# Side-chain swaps in a minibinder against a HicA family toxin

The target was a HicA family toxin from a type II toxin-antitoxin system: MMQKLPALSGRETARVFERLGWEIARQRGSHIILVKKGHGVTLSVPDHKEIAKGTLRKLVNLAGITVEEFLDAMR

The starting binder was a 74-residue minibinder: QDIRFDFSGYSPAELRLLILNFRRLARGEGIATPEIRRAVRRAQQLVREGRIEAARREALRVFNLIVAELDAQQ

The two are predicted to dock like this:
Amino acid sequence: MMQKLPALSGRETARVFERLGWEIARQRGSHIILVKKGHGVTLSVPDHKEIAKGTLRKLVNLAGITVEEFLDAMR
Amino acid sequence: QDIRFDFSGYSPAELRLLILNFRRLARGEGIATPEIRRAVRRAQQLVREGRIEAARREALRVFNLIVAELDAQQ
């Protein structure tokens, strides 16, 4: 079964990444910026009411986790 | 006030990675302006020279330039 990413806002998405150990470096403005010490990327989450599924999948991939790991952190 | 990082407490290795990550972010968002590119290069050079406090300040400047550009687009 292909794992489906749900419809999430930028803020909901950022909260999931916080549960995965990311820290919000900047909350306000057009994008929520998250950092994680020692990690190979900085995440930029558009602060939209609904994140495009392609954007969300790219963020998950950049974070170096699987869709299943993301979904598990969401639940 | 919203969350602000000044990146204090970052080791030289963590700061080097952070600066690289900021370069990647700017490129990925299509906002690698000449000013941002120059600030990234300066920050990287400062790390190589062992001038860690100056590098941290320049990395923070890179971050602020990036978020300003993101806000200017939307």
């Amino acid at each position: 079964m292909m794992q489906k990413l749900p419809a999430l806002s930028g803020r909901e998405t950022a909260r999931v990444f916080e549960r995965l150990g990311w820290e919000i470096a900047r909350q306000r403005g057009s994008h929520i910026i998250l950092v994680k010490k020692g990690h190979g990327v900085t995440l930029s989450v558009p602060d939209h009411k609904e994140i495009a599924k392609g954007t969300l999948r790219k963020l998950v991939n950049l974070a170096g986790i699987t869709v299943e790991e993301f979904l598990d952190a969401m639940r | 006030q919203d969350i602000r990082f000044d990146f204090s407490g970052y080791s030289p290795a963590e700061l080097r990675l952070l600066i690289l990550n900021f370069r990647r972010l700017a490129r990925g968002e299509g906002i690698a302006t000449p000013e941002i590119r120059r600030a990234v290069r300066r920050a990287q050079q400062l790390v190589r020279e062992g001038r860690i406090e100056a590098a941290r300040r320049e990395a923070l400047r890179v971050f602020n330039l990036i978020v300003a550009e993101l806000d200017a687009q939307q």

The site comprised target strand residues Glu23 to Arg26, His31, Ile33, Val35 and Ser44, together with two loops, Gln27 to Ser30 and Lys37 to Thr42. It offered nonpolar surface, exposed backbone and several positive charges. The binder's N-terminal loop lay against the strands, helix 1 followed the target's Lys37 loop, and helix 3 reached target Arg26 and Ser30.

All structures and binding outcomes described here came from prediction, and none was measured. Each mutant carried one swap and was compared with the reference, the best design up to that point.

## Gln74Tyr

Tyrosine at the binder's C-terminus left the ranking about the same. Gln74 had only grazed target Ser30, whereas the ring rested against both Ser30 and His31. The added contact brought no evident benefit, and glutamine was retained.

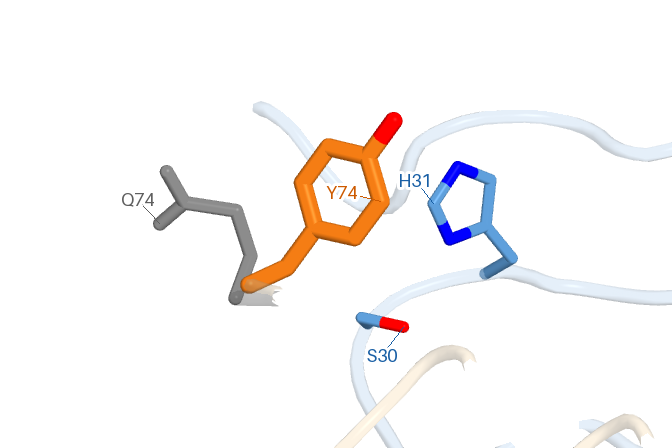
Gln74Tyr is shown with the old side chain in gray, the new one in orange, and target Ser30 and His31 in blue. The close-ups each come from a single predicted structure, whose polar contacts are dashed; only those that persist from model to model count as bonds in the text.

## Asp71Trp

This swap in helix 3 was predicted to impair binding severely and was dropped. Asp71 had formed a salt bridge with target Arg26 and hydrogen bonds with the backbone and side chain of Ser30. The mutant could not be placed reliably on the target, plausibly because a bulky, neutral indole cannot replace those carboxylate interactions.

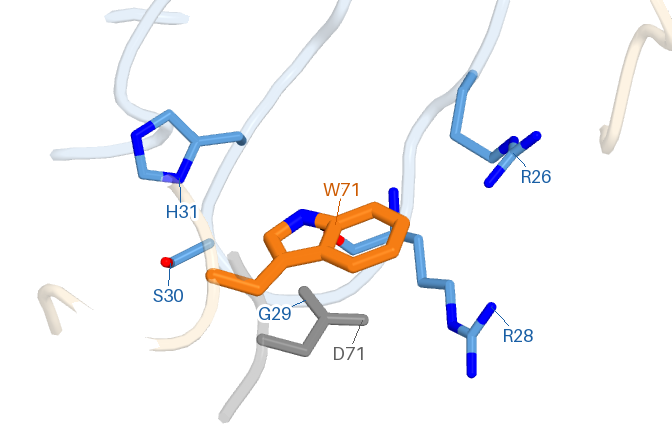
Asp71Trp is shown with target Arg26, Arg28, Gly29, Ser30 and His31.

## Glu14Lys

Predicted affinity fell sharply when Glu14 in helix 1 became lysine, so the reference stood. Glutamate had lain against target Lys37, and the mutant gave no dependable model of the complex. Repulsion between the two lysines was a likely cause.

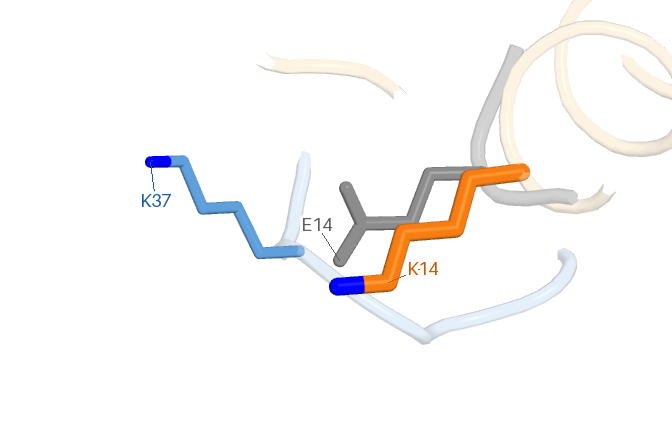
Glu14Lys is shown beside target Lys37.

## Ile3Phe

Phenylalanine at position 3, in the N-terminal loop, made little difference to the ranking and was not kept. Isoleucine had brushed target residues Ile24 through Gln27, while the ring settled on Gln27. One firmer contact seemed to be worth about as much as several faint ones.

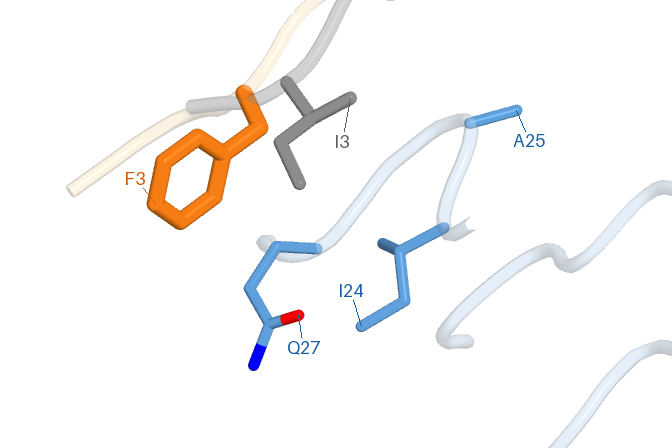
Ile3Phe is shown with target Ile24, Ala25 and Gln27.

## Glu29Thr

The calculation disfavored threonine at position 29 of helix 1, and glutamate stayed. Glu29 had made only marginal contact with target His31 and Ser44, yet the mutant's placement was uncertain. Those contacts did not explain the loss, although removing negative charge near a basic site may have contributed.

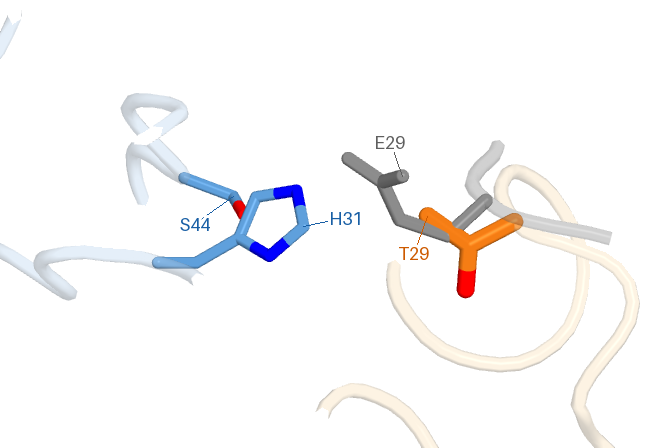
Glu29Thr is shown with target His31 and Ser44.

## Phe63Leu

With leucine at position 63 in helix 3, the mutant ranked higher and became the reference. Leucine touched the same target residues as phenylalanine: Ala25, Arg26 and Ile33. Elsewhere, binder Leu18 gained contact with target Val35, and binder Phe22 and Leu25 with target Thr42, although binder Asp71 lost its salt bridge. The smaller nonpolar side chain may have let helix 1 sit closer to the target.

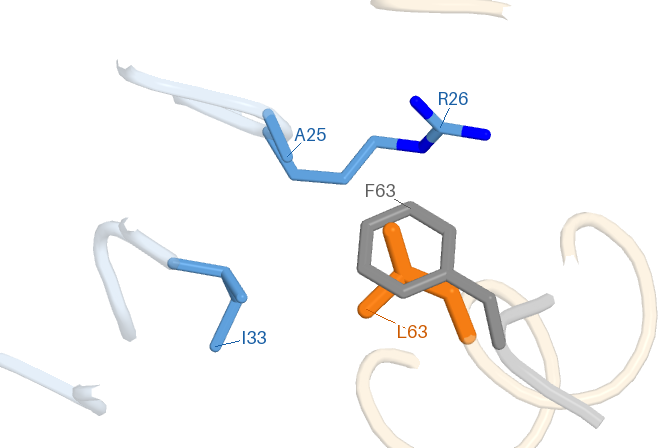
Phe63Leu is shown with target Ala25, Arg26 and Ile33.

## Arg4Trp

Tryptophan at loop position 4 was expected neither to help nor to hurt, and it was set aside. The swap replaced a positive charge close to target Arg26 with a ring lying against that residue, and binder Ile3 gained contact with target Ile24 and Gln27. The apparent charge repulsion had probably cost little.

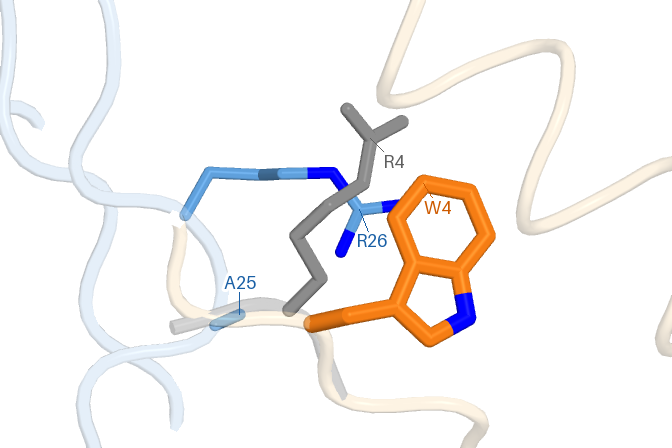
Arg4Trp is shown with target Ala25 and Arg26.

## Asp71Leu

The mutant with leucine at position 71 ranked far lower and was discarded. Leucine preserved a contact with target Gly29 but could not make aspartate's hydrogen bonds to Ser30. Binder Gly9 also lost its backbone hydrogen bond to target Lys37. New interactions, from binder Val67 to target Arg28 and binder Gln74 to target Ser30, did not compensate. Because this reference already lacked the Asp71 salt bridge, the result pointed to the importance of the Ser30 hydrogen bonds.

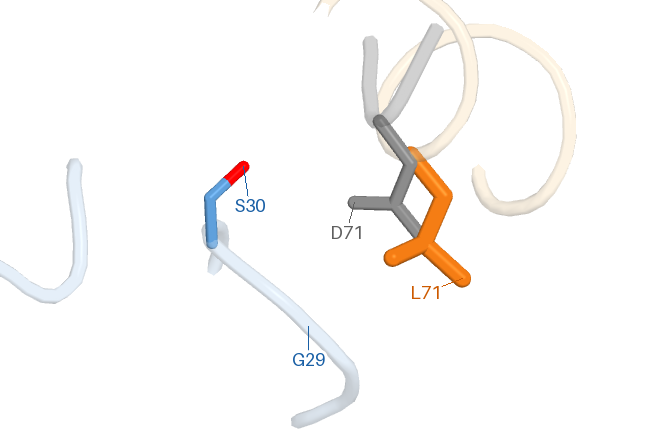
Asp71Leu is shown with target Gly29 and Ser30.

## Leu63Arg

Arginine at position 63 was strongly disfavored by the calculation, and leucine remained. No reliable arrangement of the complex emerged. Leucine had faced target Ala25, Arg26 and Ile33, so the swap probably forced a long, positive side chain against nonpolar surface and a like charge.

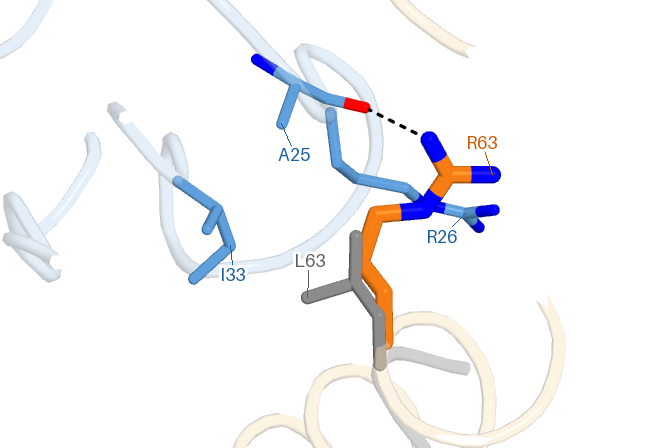
Leu63Arg is shown with target Ala25, Arg26 and Ile33.

## Val67Ala

Shortening Val67 in helix 3 to alanine left predicted affinity essentially unchanged. Alanine still reached target Arg26, although binder Leu63 lost contact with that residue and binder Asp71 with target Gly29. Valine's extra bulk appeared dispensable, but the swap offered no advantage and was not adopted.

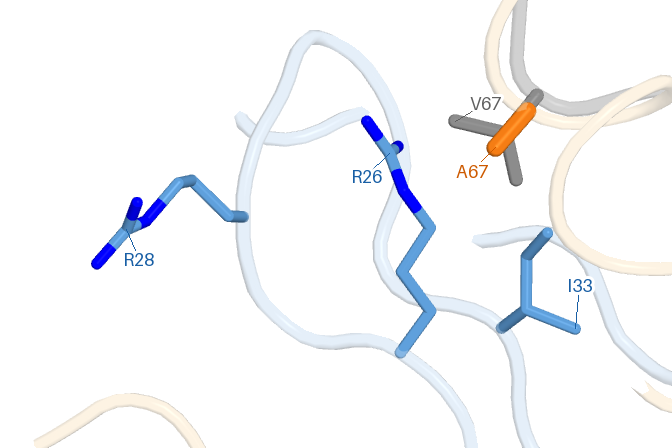
Val67Ala is shown with target Arg26, Arg28 and Ile33.

## Phe7Val

Valine at loop position 7 ranked about level with the reference and was not carried forward. Phenylalanine had covered target Ala25 and Val35, whereas valine made no persistent contact. Binder Gly9 lost its hydrogen bond to target Lys37, and binder Leu63 and Asn64 lost interactions with target Arg26. These losses may have been offset by a restored Asp71 salt bridge and a new backbone hydrogen bond between binder Arg4 and target Ala25.

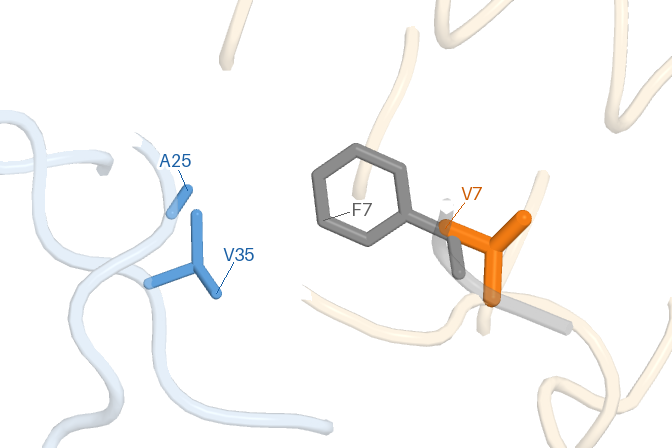
Phe7Val is shown with target Ala25 and Val35.

## Phe5Leu

Leucine at loop position 5 was predicted to improve binding, making Phe5Leu+Phe63Leu the reference. Phenylalanine had contacted target Glu23, Ala25 and Val35, with a backbone hydrogen bond to Arg26. Leucine instead sat against Ile24 and Ala25. Binder Ile3 now met target Arg26, and the backbones of binder Arg4 and target Ala25 formed a hydrogen bond. The smaller side chain may have fitted the loop better along the strand, outweighing the lost interactions of binder Gly9 with target Lys37 and binder Asp71 with target Gly29.

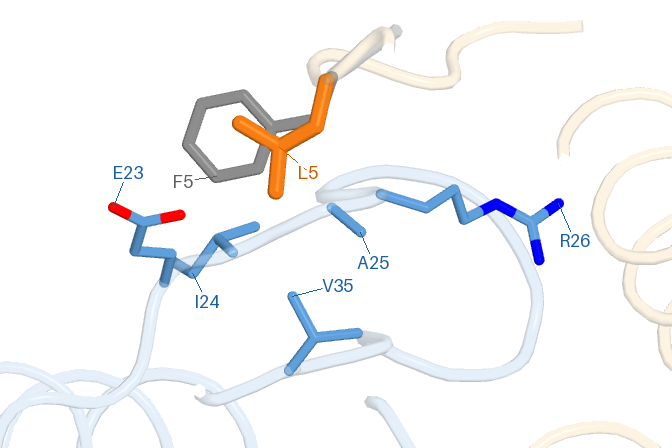
Phe5Leu is shown with target Glu23, Ile24, Ala25, Arg26 and Val35.

## Phe22Ala

Cutting Phe22 in helix 1 back to alanine was expected to hurt, so phenylalanine was kept. The ring had leaned on target Thr42, but alanine had no lasting contact with the target, and binder Leu25 lost Thr42 as well. Gains by binder Ile3 at target Ala25 and binder Val67 at target Ile33 apparently could not replace this packing.

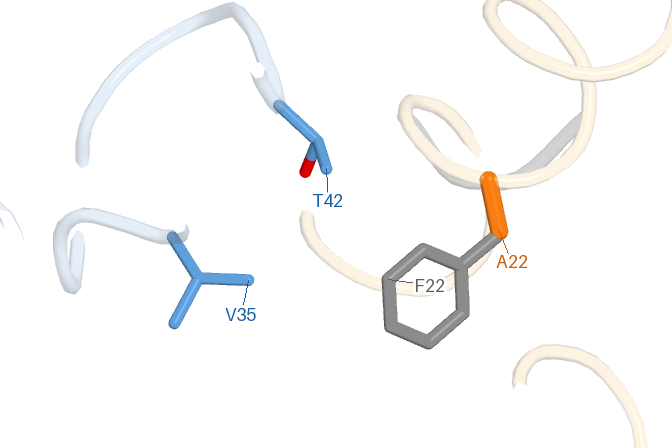
Phe22Ala is shown with target Val35 and Thr42.

## Asp2Asn

Neutralizing loop residue Asp2 to asparagine had no clear effect on the ranking, and the reference was unchanged. A salt bridge with target Arg28 gave way to a contact with Arg26. An ion pair so near a presumably mobile chain end may have contributed little.

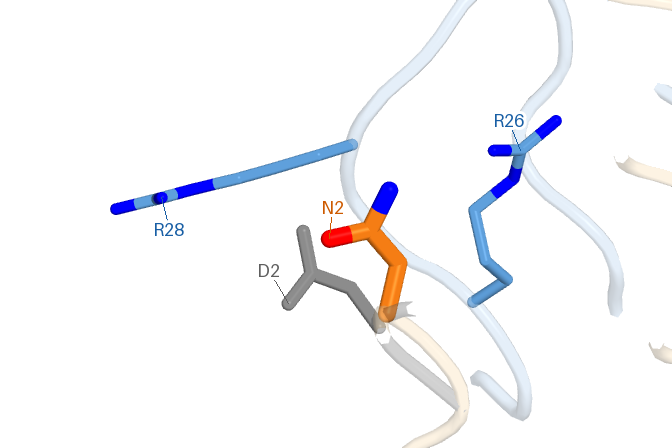
Asp2Asn is shown with target Arg26 and Arg28.

## Asn21Gly

Predicted affinity rose with glycine at position 21 of helix 1, and the swap joined the reference. Asparagine had hydrogen-bonded to the backbone of target His39 and pressed against Gly40 and Val41. Glycine only skimmed Gly40, Val41 and Thr42. Binder Leu17 shifted from target His39 to Gly40, and binder Gln74 lost contact with target Ser30. Although glycine usually destabilizes a helix, removing the side chain may have given the target loop room for a better fit.

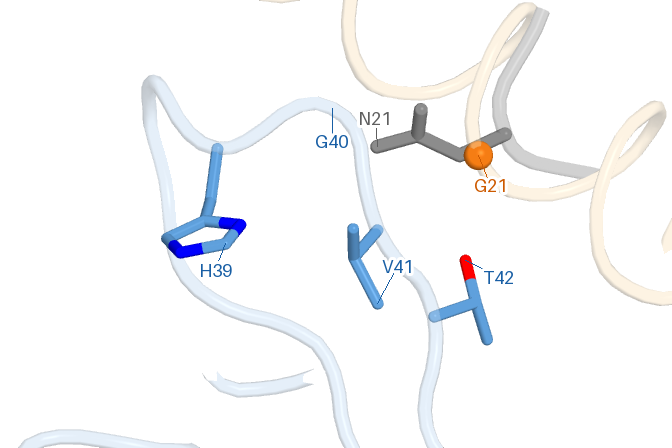
Asn21Gly is shown with target His39, Gly40, Val41 and Thr42.

## Leu25Ser

The calculation was indifferent to serine at position 25 of helix 1, and leucine was retained. Leucine had spanned target Thr42 and Ser44, while serine reached only Thr42. Binder Asp2 gained contact with target Arg28 and hydrogen bonds to the backbones of Gln27 and Arg28, which may have balanced the loss.

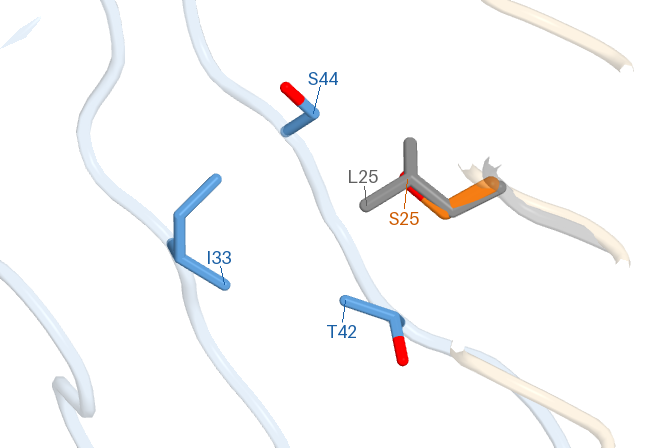
Leu25Ser is shown with target Ile33, Thr42 and Ser44.

## The resulting design

The best design was Phe5Leu+Asn21Gly+Phe63Leu, which ranked far higher than the starting binder and had a confidently predicted interface.

Its sequence was: QDIRLDFSGYSPAELRLLILGFRRLARGEGIATPEIRRAVRRAQQLVREGRIEAARREALRVLNLIVAELDAQQ

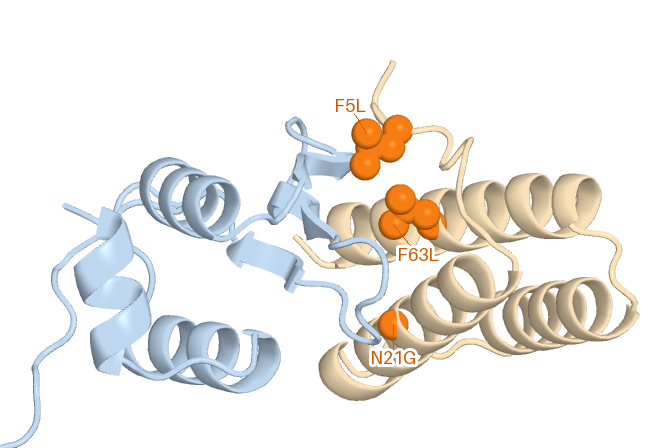
The whole complex is shown with the target in pale blue, the binder in pale orange, and the Phe5Leu, Asn21Gly and Phe63Leu swaps as orange spheres.

## What the target wants from a binder

The predictions favored acidic side chains at particular binder positions. Asp71 hydrogen-bonded to target Ser30 and, in the final model, paired with Arg26, while Glu14 lay against target Lys37. Nonpolar replacements at 71 and charge reversal at 14 were strongly disfavored. Glu29 was also preferred to threonine, for reasons the contacts left unclear.

Against the target strands, the calculation preferred leucine to phenylalanine at binder positions 5 and 63, and strongly disfavored arginine at 63. Leu63 was not among the final model's steady contacts, so its benefit may have come from taking up less room. Along the target's Lys37 loop, the favored pattern was glycine at binder position 21 beside a large side chain at 22, where alanine ranked lower.

Binder Tyr10, Leu17, Leu18, Arg24 and Leu70 also supported the final interface, but their alternatives were not tested. The swaps at positions 2, 3, 4, 7, 25, 67 and 74 changed little, including those that added aromatic rings. Overall, the predictions favored preserving the key carboxylates and the packing at target Thr42, avoiding new positive charge at 14 and 63, and reducing bulk at 5, 21 and 63.